Scientist: The target is an ester cyclase from Pseudomonadota: MSVNLSEIYRNYIACLNRQDWPNLGRFVDEDVHYNGAYVGLSGYRNMLAGDFLAIPDLRFDISLLICQPPHVASRLQFDCTPKGMLFGMPVNGRRVQFSENVFYEFRDARIRSVWSIIDKAAIAAQL

The starting design is a 73-residue minibinder: SDAEKRRYVREAERALERLKERLEANPAYEGDAEYVEMMLESVREAIEKHPGDPARLYEVVKALADRVIERLF

Where do they meet?

Colleague: Binder helices 2 and 3 lie against the target's helical stretch from S42 to A54. They also reach the target's loop around Y38, its loop from K83 to G88, and its K120. All structures and outcomes here are computed, with nothing measured in a lab.

Scientist: Call the best design so far the parent. Does the binder swap L72W weaken or strengthen its grip?

Colleague: It weakens the predicted grip. L72, on helix 3, grazes the target's M85, F87 and G88. Tryptophan rests against M85, and binder R71 adds a backbone hydrogen bond to G88, so the contacts don't explain the loss.

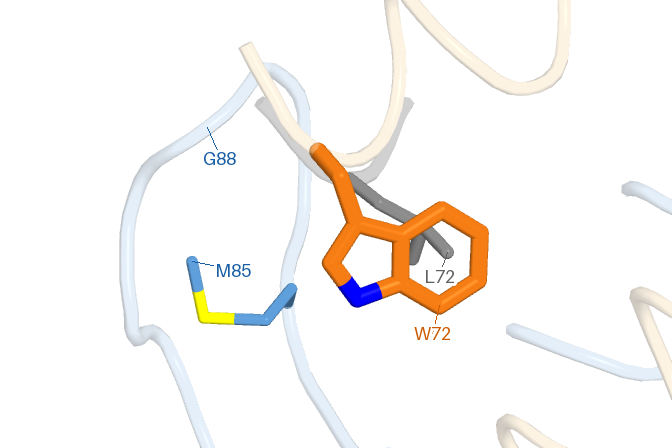
L72W beside target M85 and G88, with the old side chain gray, the new one orange and target residues blue. Each close-up shows one of several predicted models, with close polar atoms joined by dashes; the text counts only contacts that most of the models share.

Scientist: What is the net effect of S42H+R56V+L64A+R67Y?

Colleague: A net loss in predicted binding. On helix 2, H42 spreads across the target's S42, G43 and N46. On helix 3, V56 lets go of target Y38, A64 leaves target M47, and Y67 replaces a salt bridge to target D51 with a hydrogen bond. Those losses may outweigh the gain, but no swap is isolated.

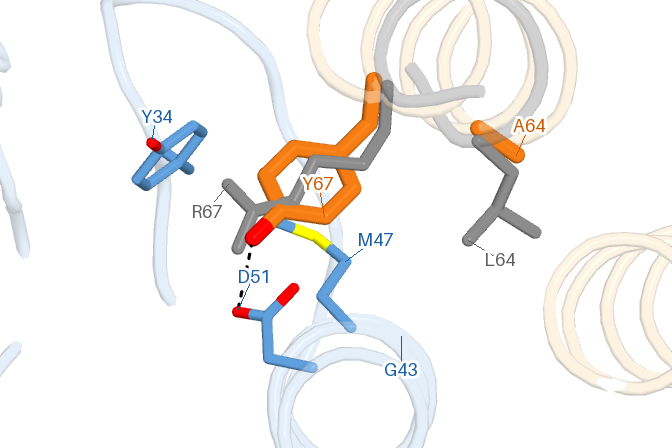
R67Y and L64A with target Y34, G43, M47 and D51.

Scientist: What would you anticipate from R56L?

Colleague: Essentially no change in modelled binding, so the parent stays. Leucine leans on target Y38 as arginine does, suggesting that this contact needs no positive charge. Binder E59 gains a hydrogen bond to the Y38 backbone, while binder V60 loses target V39.

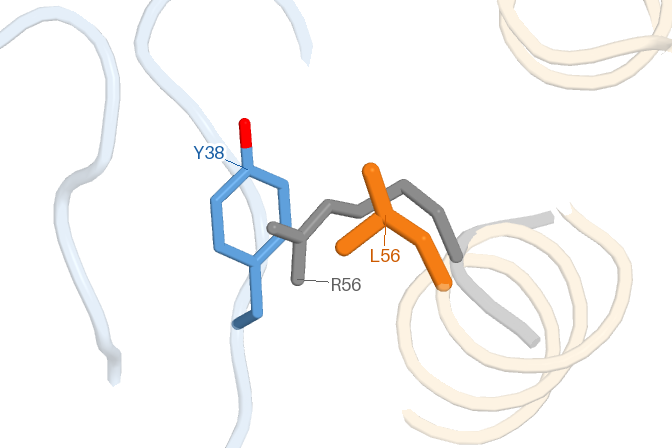
R56L beside target Y38.

Scientist: Does R71P loosen or tighten the grip?

Colleague: It loosens it greatly in the prediction, leaving no reliable placement. R71 forms a salt bridge with target D51 and a backbone hydrogen bond with target F87. Proline lacks both the charge and a backbone NH, and may distort the end of helix 3.

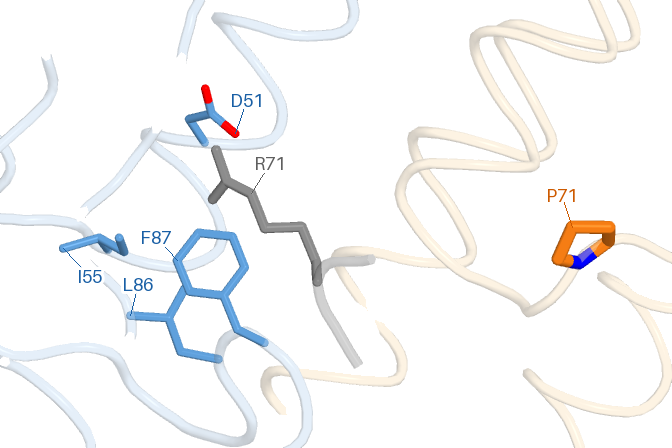
R71P laid onto the parent's pose, with target D51, I55, L86 and F87.

Scientist: And the net effect of D32N+Y35R+R56E+L72E?

Colleague: A large predicted loss, with no trustworthy pose. In the parent, D32 on helix 2 hydrogen-bonds to the backbone of target M85, Y35 covers target G50, R56 meets target Y38, and L72 skims the target's M85 loop. Every swap alters charge, and the blame can't be divided.

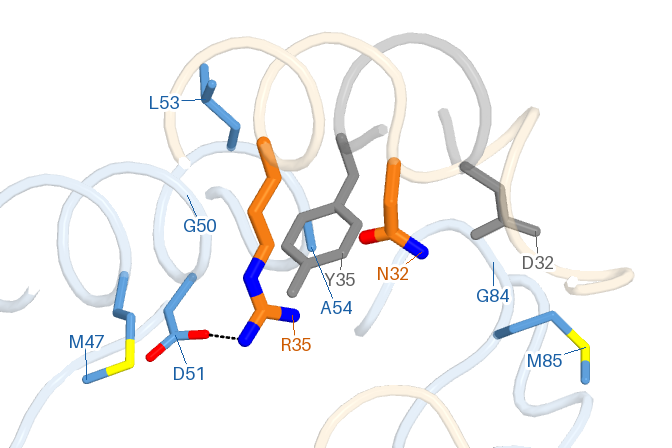
Y35R and D32N with target residues including G50, D51, G84 and M85.

Scientist: What would you expect from V60R?

Colleague: A steep decline in computed binding, and no dependable complex. V60, on helix 3, nestles against target Y38 and V39. A long, charged arginine probably fits poorly where that compact, nonpolar side chain sits.

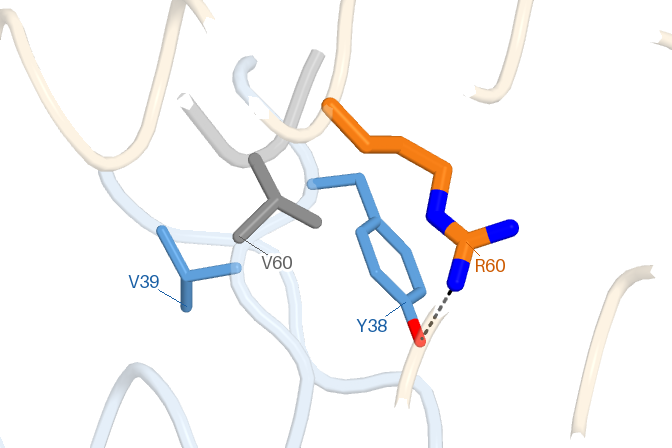
V60R with target Y38 and V39.

Scientist: Does L64S weaken or strengthen the hold?

Colleague: It strengthens the predicted hold, and this mutant becomes the parent. L64, on helix 3, touches target M47, whereas serine makes no lasting contact. Binder Y35 now reaches target D51 and binder M38 reaches target N46 and G50, though other contacts go, including binder R67's salt bridge to D51. In this background, the smaller residue may let helix 2 settle differently.

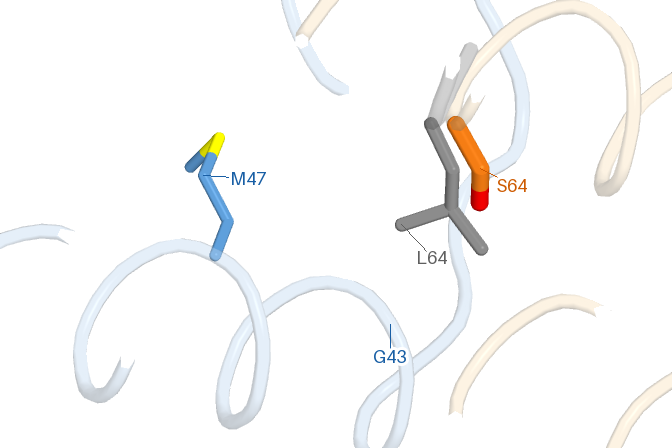
L64S with target G43 and M47.

Scientist: What is the net effect of D32N on that new parent?

Colleague: A large loss in predicted binding, with the placement uncertain. D32 sits against target G84 and M85 and hydrogen-bonds to the M85 backbone. Asparagine is similar in size but neutral, so it may anchor that loop less well in this parent.

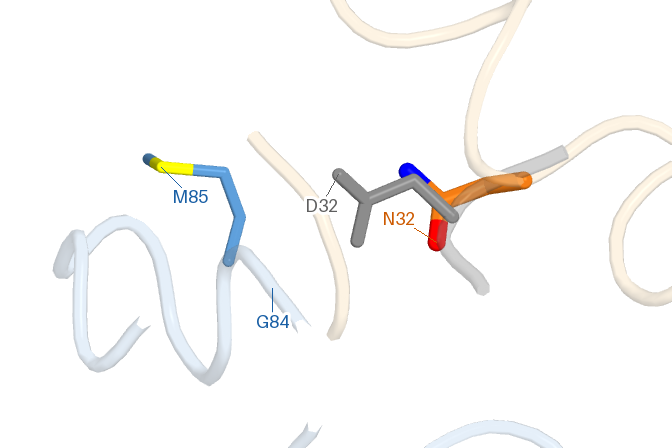
D32N with target G84 and M85.

Scientist: What do you anticipate for R71Q?

Colleague: A sharp predicted decline, without a credible pose. Here R71 pairs with target D51, contacts target L86, and hydrogen-bonds to the target backbone at M85, F87 and G88. Glutamine can keep backbone-to-backbone bonds but cannot form the salt bridge, which this parent may depend on.

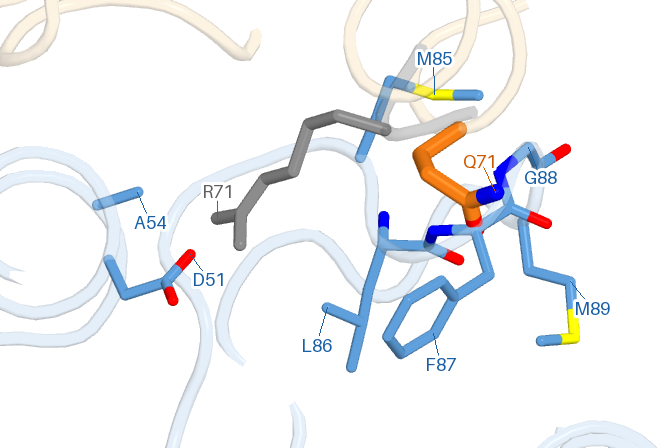
R71Q laid onto the parent's pose, with target D51, A54 and M85 through M89.

Scientist: Is the grip weaker or stronger with Y35F?

Colleague: Stronger, as modelled, so F35 joins S64 in the parent. Both rings lie over target G50 and D51, where glycine's lack of a side chain leaves room for a flat group. The contacts are unchanged and don't explain the gain, though perhaps tyrosine's hydroxyl is costly to bury.

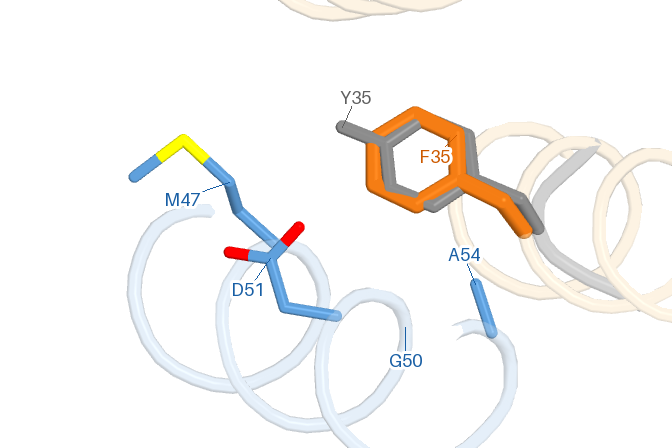
Y35F with target M47, G50, D51 and A54.

Scientist: What is the net result of F35Y+E41D+E70D+F73I?

Colleague: A large computed loss, although the contacts look alike. Y35 still covers target G50 and D51, and D70 retains target F87 and the salt bridge to target K120. Binder positions 41 and 73 stay peripheral. Restoring the hydroxyl probably contributes, but the contacts don't account for the size of the drop.

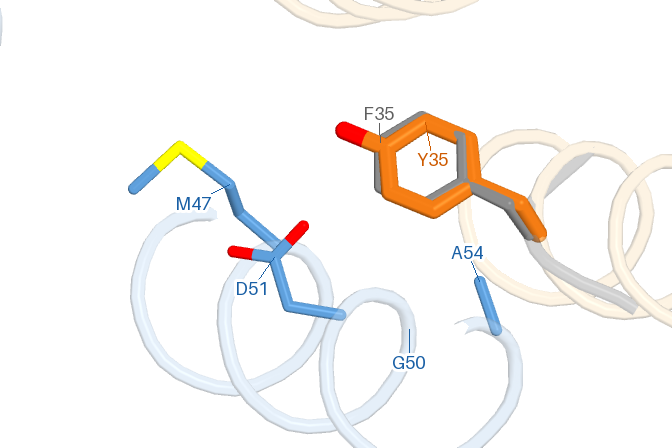
F35Y with target M47, G50, D51 and A54.

Scientist: What would you expect from D32N now that the parent has F35?

Colleague: A steep decline in predicted binding, with a shifted pose. N32 leaves target G84 and M85 for target L53. Binder L23 and A28 pick up target L53 and K83 respectively, while binder E34 loses both and F35 loses target D51. That suggests D32 helps hold this parent in register.

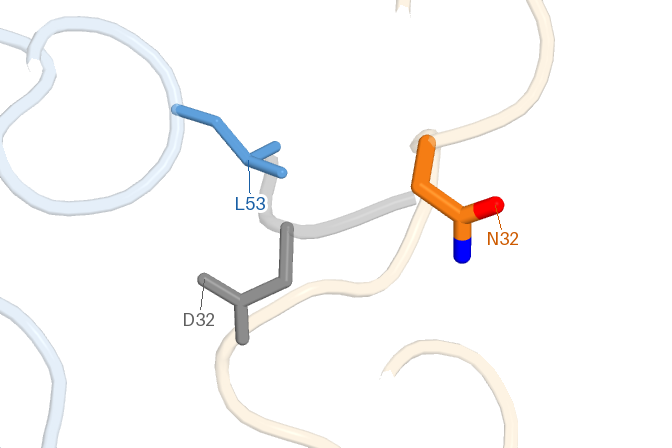
D32N near target L53, with the parent laid onto the mutant's pose.

Scientist: Does E30A+R56K+R71Q+F73R weaken or strengthen the grip?

Colleague: It greatly weakens the predicted grip, and no clear pose emerges. The parent's E30 and F73 only brush the target's K83 to G88 loop, and lysine preserves the charge at binder position 56. Losing R71's salt bridge to target D51 is a plausible cause, given R71Q alone, but this mutant doesn't isolate it.

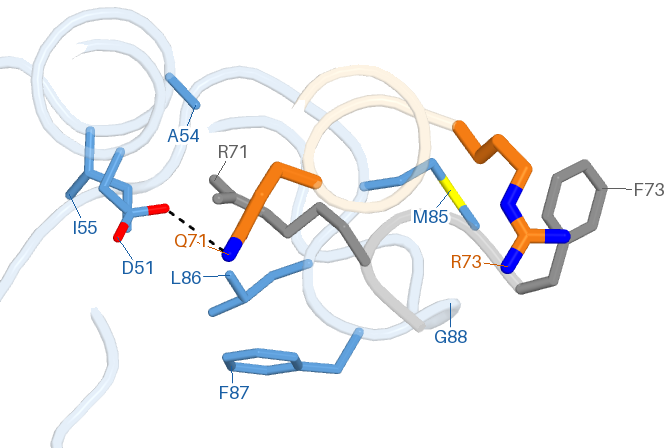
R71Q and F73R with target residues including D51 and M85 through G88.

Scientist: What is the net effect of D32N+S42V+S64L+R71Q?

Colleague: A large net gain in predicted binding, making this the parent. V42 trades serine's hydrogen bond to target N46 for packing across the target's S42, G43 and N46, and the restored L64 just grazes target G43 and M47. N32 keeps the hydrogen bond to the target's M85 backbone. Q71 loses the salt bridge to target D51 but retains backbone bonds with target F87 and G88. Binder Y29 also settles onto target G84 and M85, while binder E34 loses its salt bridge to target K83.

Scientist: How does that square with D32N and R71Q on their own?

Colleague: Their effects seem to depend on the rest of the binder. Valine's nonpolar surface might seat helix 2 well enough to make those charges dispensable, but no single swap can take the credit.

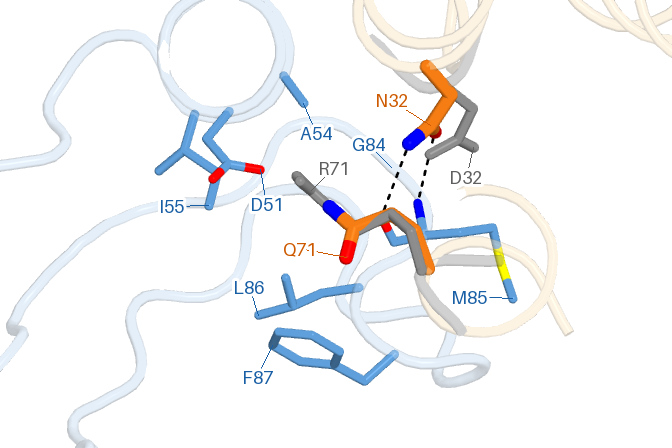
R71Q and D32N with target residues including D51 and G84 through F87.

Scientist: What would you anticipate from M39R?

Colleague: A severe decline in modelled binding, with no reliable arrangement. M39, on helix 2, lies against target N46 and M47. Arginine probably forces a charge into a spot better suited to a flexible, nonpolar chain.

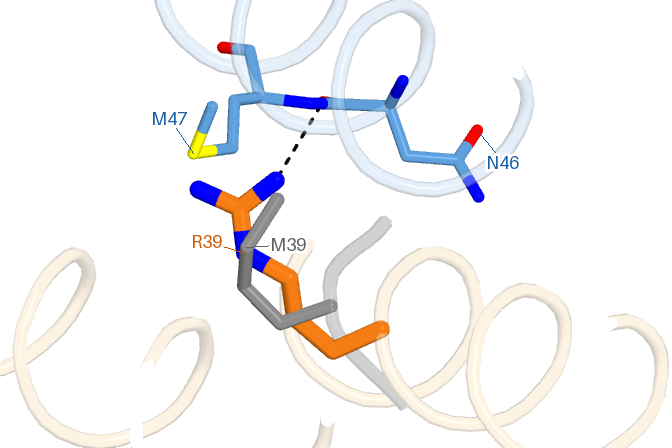
M39R with target N46 and M47.

Scientist: Does Y29L+E45Q+E70V+L72S loosen or tighten the hold?

Colleague: It loosens the predicted hold greatly, leaving the pose unresolved. In the parent, loop residue Y29 covers target G84 and M85, E45 hydrogen-bonds to target S42, E70 meets target F87 and pairs with target K120, and L72 is marginal. Losing the ring or the salt bridge could matter, but their effects can't be separated.

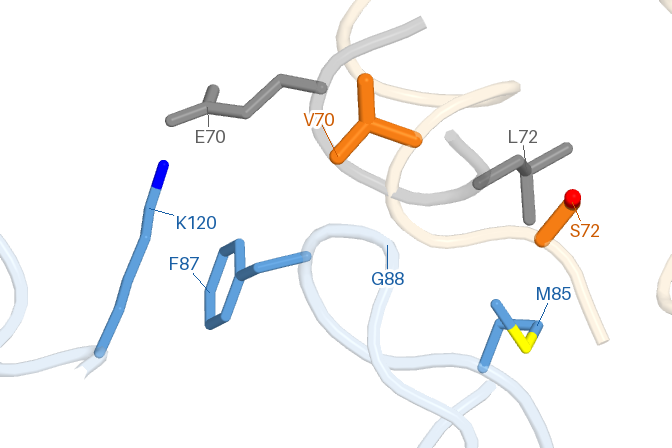
E70V and L72S with target M85, F87, G88 and K120.

Scientist: What is the net effect of A25S+F35W+V42G+K49R?

Colleague: A net loss in computed binding. W35 keeps target G50 but exchanges target D51 for A54, and G42 only skims target N46. R49 gains a salt bridge to target E30, while position 25, on helix 1, stays off the interface. Glycine removes valine's packing and may destabilize helix 2, though the larger ring could also contribute.

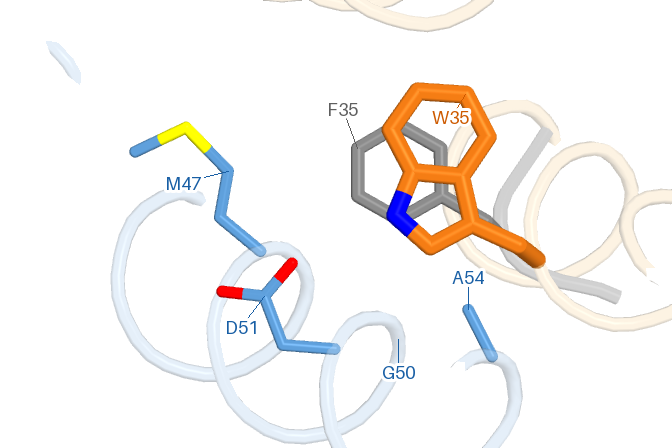
F35W with target M47, G50, D51 and A54.

Scientist: Which design ranks best overall?

Colleague: The one that differs from the start by D32N+Y35F+S42V+R71Q, with leucine back at 64. It has a confidently modelled interface and is predicted to bind far better than the start: SDAEKRRYVREAERALERLKERLEANPAYEGNAEFVEMMLEVVREAIEKHPGDPARLYEVVKALADRVIEQLF

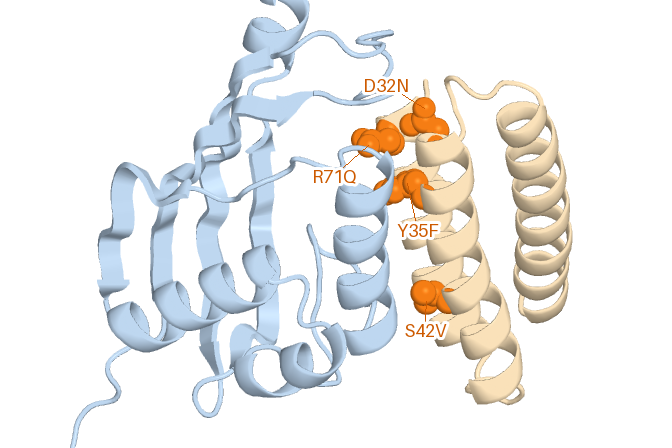
The whole final complex, with the target pale blue, the binder pale orange and side chains that differ from the start as orange spheres.

Scientist: So what does this target want from a binder?

Colleague: The predictions favor a largely nonpolar face on helix 2 against the target's helix. That means phenylalanine rather than tyrosine at 35 over target G50, methionines at 38 and 39, and, in the best combination, valine at 42. On helix 3, they favor compact V60 beside target Y38 and accept arginine or leucine at 56, while the choice at 64 may depend on context.

Polar contacts surround that face. In the best model, binder R67 pairs with target D51 and binder E70 with target K120. The target's G84 to G88 stretch is held by binder Y29's ring and by hydrogen bonds from binder positions 32 and 71 to its backbone.

The predictions disfavor arginine at binder positions 39 and 60, proline at 71 and tryptophan at 72. They also disfavor D32N or R71Q made alone, and favor those swaps only as part of the set with S42V and S64L.